Side-chain replacements in an antibody Fv against DnaA

The starting design is an antibody Fv, a pair of heavy-chain and light-chain variable domains, modelled against the chromosomal replication initiator DnaA from Sphingopyxis. The target sequence may represent just one domain of that protein.

Target: MTASPLDPRQLARDADAPLAVVRFLFAAAEDDPTLVRLIRGGALDQETVKLRRAIILVSKLHAYASLPQIGRALNRDHSSIQRSLNEAIQMLVEDASFRALCRQIVQTCARFRSAA

Starting design: VH: QVQLQESGPGLVKPSETLSLTCTVSGGSIRKRLDLWGWIRQPPGKGLEWIGSISGLRNTYYNPSLKSRVTISVDTSKNQFSLKMNSMTAADTAVYYCARLGYYIDESLGGARLYFFDYWGQGTLVTVSS VL: QSALTQPPSVSGAPGQRVAISCTGSSADIGAGYIVHWYQQLPRTAPKLLIYGASNRASGVPDRFSGSQSGTSASLVITGLQPEDEADYFCQSSDPRSNINVFGTGTKVTVL

Every structure and every shift in binding described here comes from computation, and none has been checked by experiment. Residues are numbered sequentially along each chain, not by an antibody scheme.

The Fv meets the target through its heavy-chain loops. In CDR-H1, Arg32 pairs with target Glu30, and Leu33 rests on target Leu35. In CDR-H2, Ser54, Asn58 and Tyr60 hydrogen-bond to target Glu47, Leu56 lies against target Leu51 and Leu101, and Arg57 touches target Ser97. In CDR-H3, Arg112 pairs with target Asp45. Each step makes one replacement in the parent sequence, meaning the best design so far.

Q: Heavy-chain Arg32 forms a salt bridge and a backbone hydrogen bond with target Glu30, bonds to the backbone of target Ala28, and touches target Leu101. Is the R32K variant predicted to be a stronger or weaker binder than the parent sequence?

A: Weaker. Lysine keeps the salt bridge and touches target Leu51 and Leu101, but both hydrogen bonds disappear. Positive charge alone apparently cannot stand in for arginine's branched, hydrogen-bonding guanidinium group.

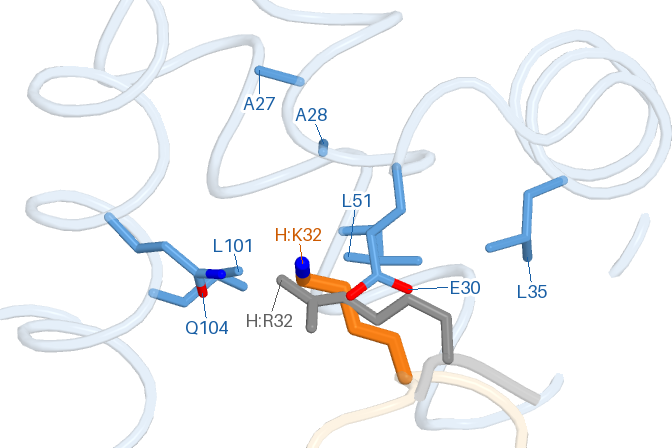
Heavy-chain R32K near target Ala28, Glu30 and Leu101, with the old side chain gray, the new one orange and target residues blue. The close-ups each come from a single predicted structure, whose polar contacts are dashed; only those that persist from model to model count as bonds in the text.

Q: How is predicted binding affected by heavy-chain R32F, which puts an aromatic ring in place of the arginine paired with target Glu30?

A: Negatively. Phenylalanine lies against target Ala28, Glu30, Leu51, Leu101 and Gln104, with no salt bridge or hydrogen bonds. The broader packing probably fails to repay those polar losses.

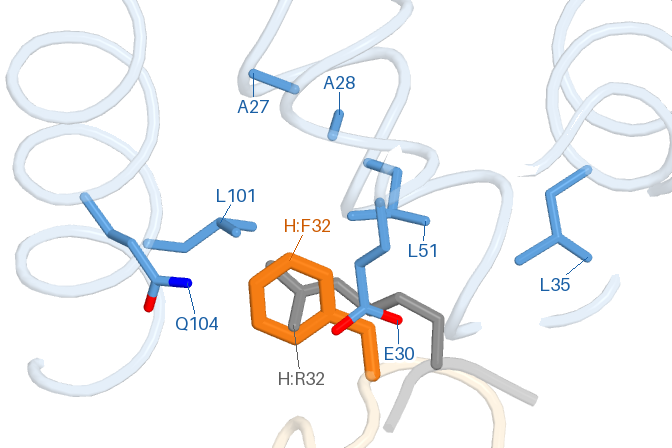
Heavy-chain R32F with target Ala28, Glu30, Leu51, Leu101 and Gln104.

Q: Heavy-chain R32Y offers a ring with a hydroxyl where arginine bonds to target Ala28 and Glu30. Could it boost the modelled affinity?

A: No, it likely reduces binding. Tyrosine hydrogen-bonds to target Gln104 and contacts target Glu30, Leu51 and Leu101. That new bond seems a poor exchange for arginine's polar network.

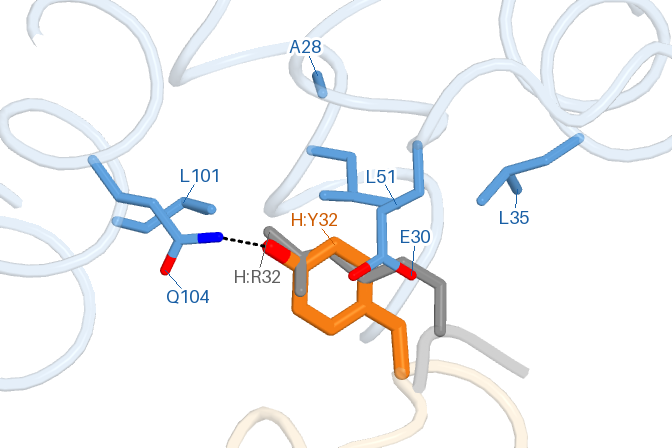
Heavy-chain R32Y among target Glu30, Leu51, Leu101 and Gln104.

Q: Heavy-chain Leu56 nestles among target Glu47, Lys50, Leu51 and Leu101, while its backbone bonds to target Lys50 and Ser97. True or false: with L56K, the Fv is no longer expected to bind as well as the parent sequence.

A: True, it is predicted to bind far less well. The variant cannot be placed reliably on the target, so its contacts are unknown. Plausibly, a charged amine is unwelcome between the target's leucines and beside its Lys50.

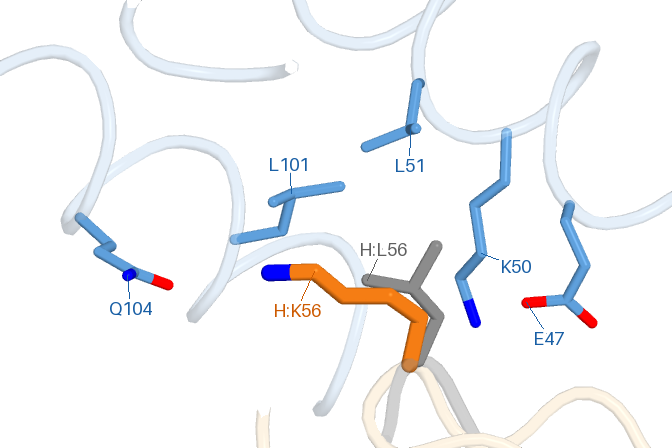
Heavy-chain L56K, laid onto the parent's pose, with target Glu47, Lys50, Leu51 and Leu101.

Q: Heavy-chain Arg30 only grazes target Glu30 and Gln104. Would the R30S variant be a stronger or a weaker candidate for binding?

A: Stronger, the prediction suggests, and R30S enters the parent sequence. Serine merely brushes target Glu30, so the contacts do not explain the gain.

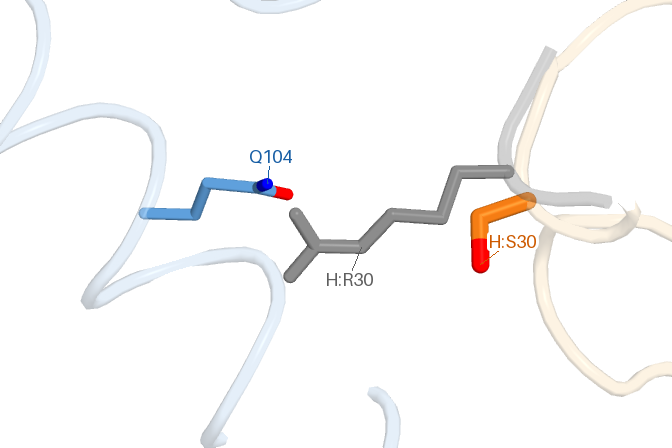
Heavy-chain R30S with target Gln104.

Q: Heavy-chain Tyr60 leans on target Gln46 and hydrogen-bonds to target Glu47. Is the Y60K variant computed to bind more strongly or more weakly than the parent sequence?

A: More weakly. Lysine hardly reaches target Gln46 and makes no bond to Glu47. Elsewhere some packing is gained, but heavy-chain Arg32 loses its salt bridge and heavy-chain Arg112 its hydrogen bond to target Thr48. The rigid ring may position a hydrogen-bond donor better than a flexible chain can, even one of complementary charge.

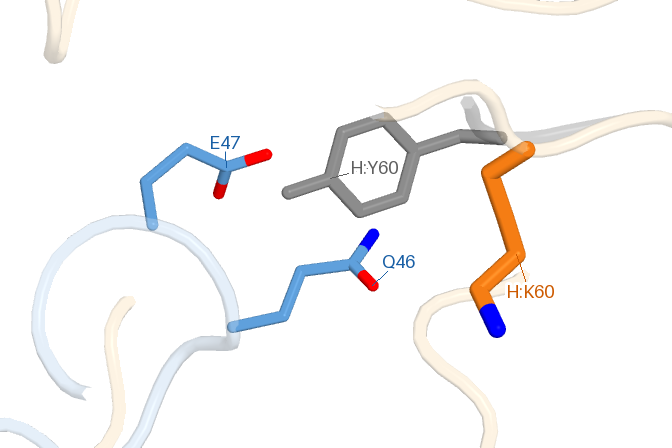
Heavy-chain Y60K beside target Gln46 and Glu47.

Q: In the current parent sequence, heavy-chain Arg32 pairs with target Glu30 and bonds to target Gln104 and the backbone of target Ala27 and Ala28. What does R32N do to predicted binding?

A: It lowers it sharply. Asparagine keeps hydrogen bonds with target Ala28 and Glu30 and touches target Leu51, but loses the salt bridge and the links to Ala27 and Gln104. It probably lacks both the reach and the charge this site favors.

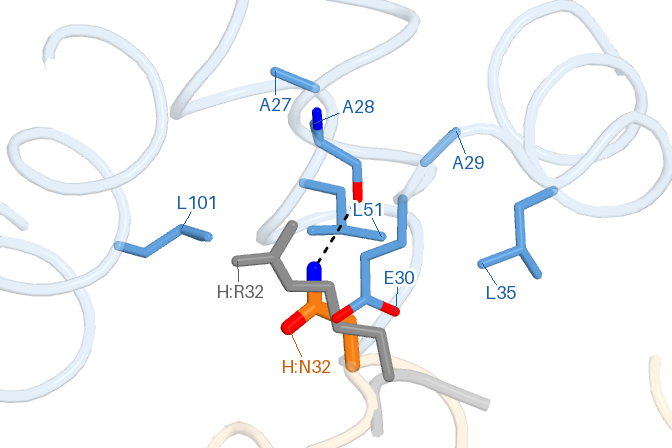
Heavy-chain R32N with target Ala27, Ala28, Glu30 and Leu51.

Q: Heavy-chain Arg112 lies on target Leu38, forms a salt bridge with target Asp45 and hydrogen-bonds to target Thr48. Could R112W raise the predicted affinity?

A: No, it likely reduces binding a great deal. Tryptophan contacts target Leu35, Leu38 and Glu47 but gives up both polar interactions. Extra nonpolar surface seems unable to replace a partner for Asp45 and Thr48.

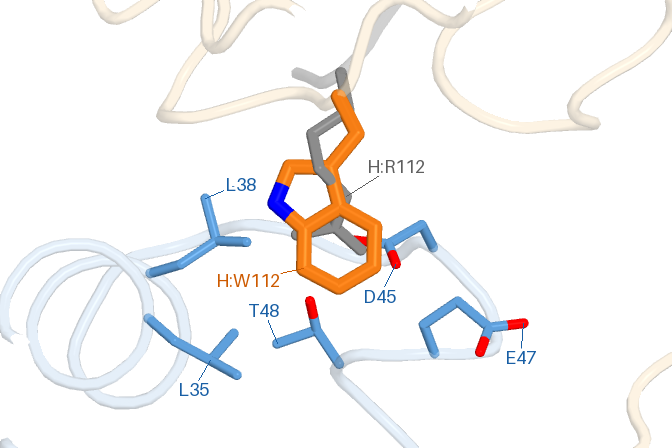
Heavy-chain R112W among target Leu35, Leu38, Asp45, Glu47 and Thr48.

Q: Heavy-chain R32S shortens the side chain that spans target Ala27, Ala28, Glu30 and Gln104. True or false: in the model, this variant no longer binds as well as the parent sequence.

A: True, predicted binding is much weaker. Serine makes only a hydrogen bond to target Glu30. Like asparagine, it is small and neutral, and presumably cannot tie these parts of the target together.

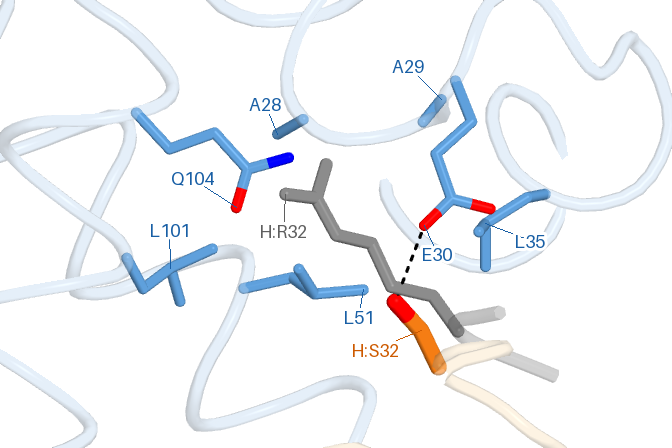
Heavy-chain R32S with target Ala28, Glu30, Leu101 and Gln104.

Q: Heavy-chain L56Y puts a larger, aromatic residue where leucine meets target Glu47, Lys50, Leu51 and Leu101. Would this make a stronger or a weaker candidate for binding?

A: Far weaker, by prediction. No dependable arrangement of the complex emerges, leaving no contacts to interpret. One possibility is that the space fits leucine closely and cannot accept the ring.

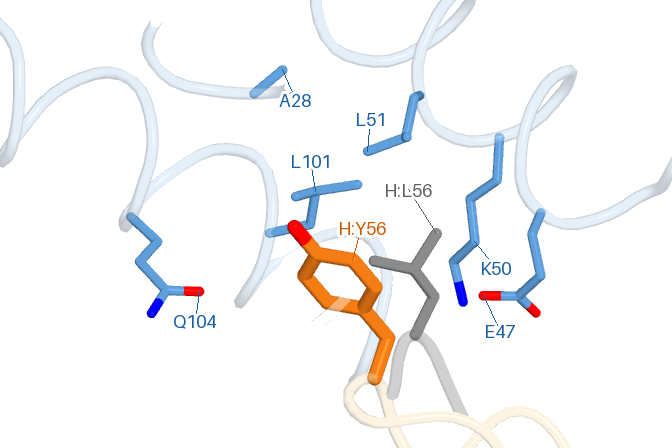
Heavy-chain L56Y with target Glu47, Lys50, Leu51 and Leu101.

Q: Heavy-chain Leu35, in CDR-H1, has no lasting contact with the target. Is the L35I variant predicted to be a stronger or weaker binder than the parent sequence?

A: Stronger, so L35I is carried forward with R30S. Isoleucine just skims target Glu47, too little to account for the result. Branching closer to the backbone might steady the loop, though that is conjecture.

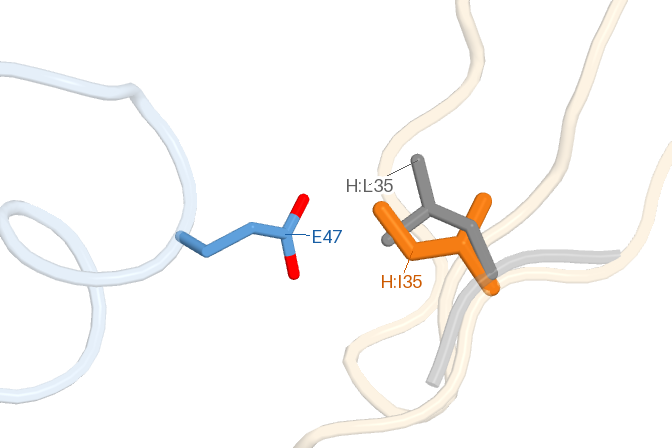
Heavy-chain L35I near target Glu47.

Q: With L35I in place, heavy-chain Arg32 still bonds to target Ala27, Ala28, Glu30 and Gln104. How is computed binding affected by R32S in this background?

A: Very negatively. This time the Fv has no reliable placement on the target. The nearby isoleucine apparently does nothing to relieve the dependence on arginine.

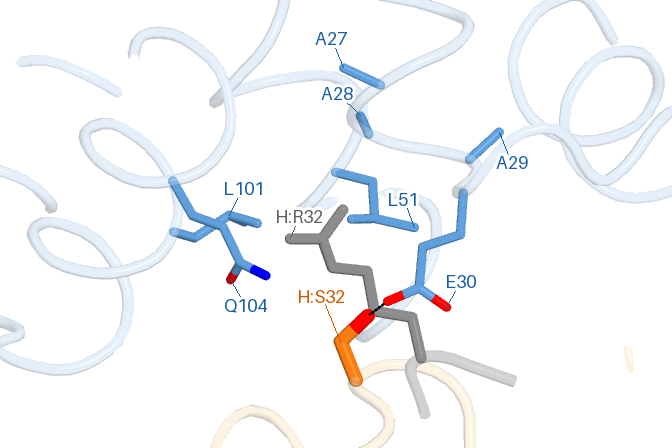
Heavy-chain R32S with target Ala27, Ala28, Glu30 and Gln104.

Q: Heavy-chain Leu56 still sits against target Glu47, Lys50, Leu51 and Leu101, with its backbone bonded to Lys50. Could L56P strengthen the modelled interaction?

A: No, it likely weakens binding severely. Proline makes only glancing contact with target Glu47, Lys50 and Ser97, losing both leucine contacts and the hydrogen bond. Its ring is probably too short for the site and may distort the loop. Together with lysine and tyrosine, it suggests that shape matters here as well as hydrophobicity.

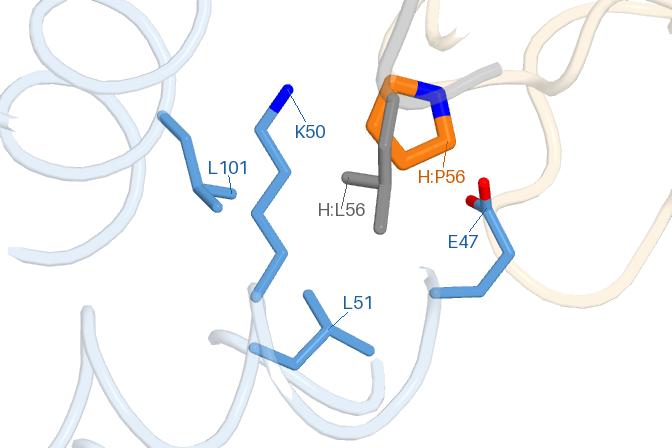
Heavy-chain L56P with target Glu47, Lys50, Leu51 and Leu101.

Q: Heavy-chain Leu33 makes a nonpolar contact with target Leu35. True or false: with L33R, the Fv is expected to bind less well than the parent sequence.

A: False; it is predicted to bind better, and L33R is kept. Arginine still rests on target Leu35 and adds a salt bridge to target Asp32. Its hydrocarbon stem probably does leucine's job while its tip reaches the acid. Heavy-chain Arg32, Ile35 and Tyr102 also gain packing against target Leu101, Glu47 and Leu38, respectively.

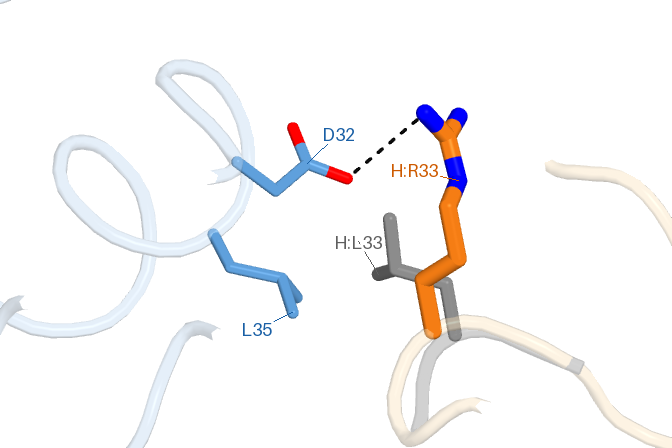
Heavy-chain L33R beside target Asp32 and Leu35.

The best design overall carries heavy-chain R30S, L33R and L35I. It is predicted to bind far better than the starting design, and its interface is modelled with confidence.

Final design: VH: QVQLQESGPGLVKPSETLSLTCTVSGGSISKRRDIWGWIRQPPGKGLEWIGSISGLRNTYYNPSLKSRVTISVDTSKNQFSLKMNSMTAADTAVYYCARLGYYIDESLGGARLYFFDYWGQGTLVTVSS VL: QSALTQPPSVSGAPGQRVAISCTGSSADIGAGYIVHWYQQLPRTAPKLLIYGASNRASGVPDRFSGSQSGTSASLVITGLQPEDEADYFCQSSDPRSNINVFGTGTKVTVL

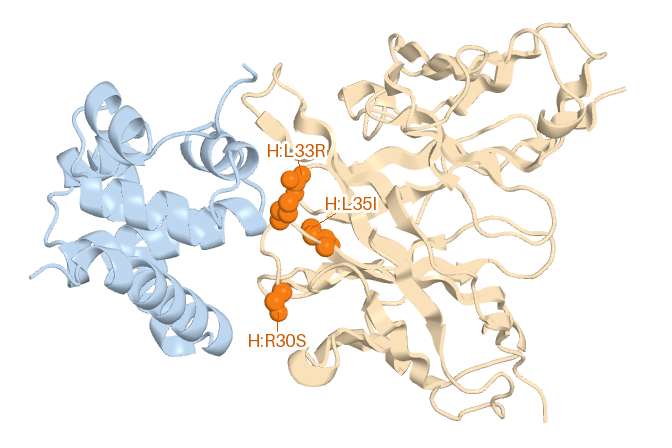
The whole final complex, with the target pale blue, the Fv pale orange and side chains that differ from the start as orange spheres.

Against this target, the predictions favor arginines that combine a salt bridge with packing: heavy-chain Arg32 at target Glu30, heavy-chain Arg33 at target Asp32, and heavy-chain Arg112 at target Asp45. They also favor leucine at heavy-chain position 56, against target Leu51 and Leu101, and tyrosine at position 60, which joins heavy-chain Ser54 and Asn58 in hydrogen-bonding to target Glu47. Serine at heavy-chain position 30 and isoleucine at 35 are preferred for less evident reasons.

The predictions disfavor trading the polar bonds of heavy-chain Arg32 or Arg112 for aromatic bulk, shrinking Arg32 to a small neutral residue, and putting lysine, tyrosine or proline in place of heavy-chain Leu56. They also warn against matching charge alone: lysine faces a target glutamate at heavy-chain positions 32 and 60, yet is expected to weaken binding at both.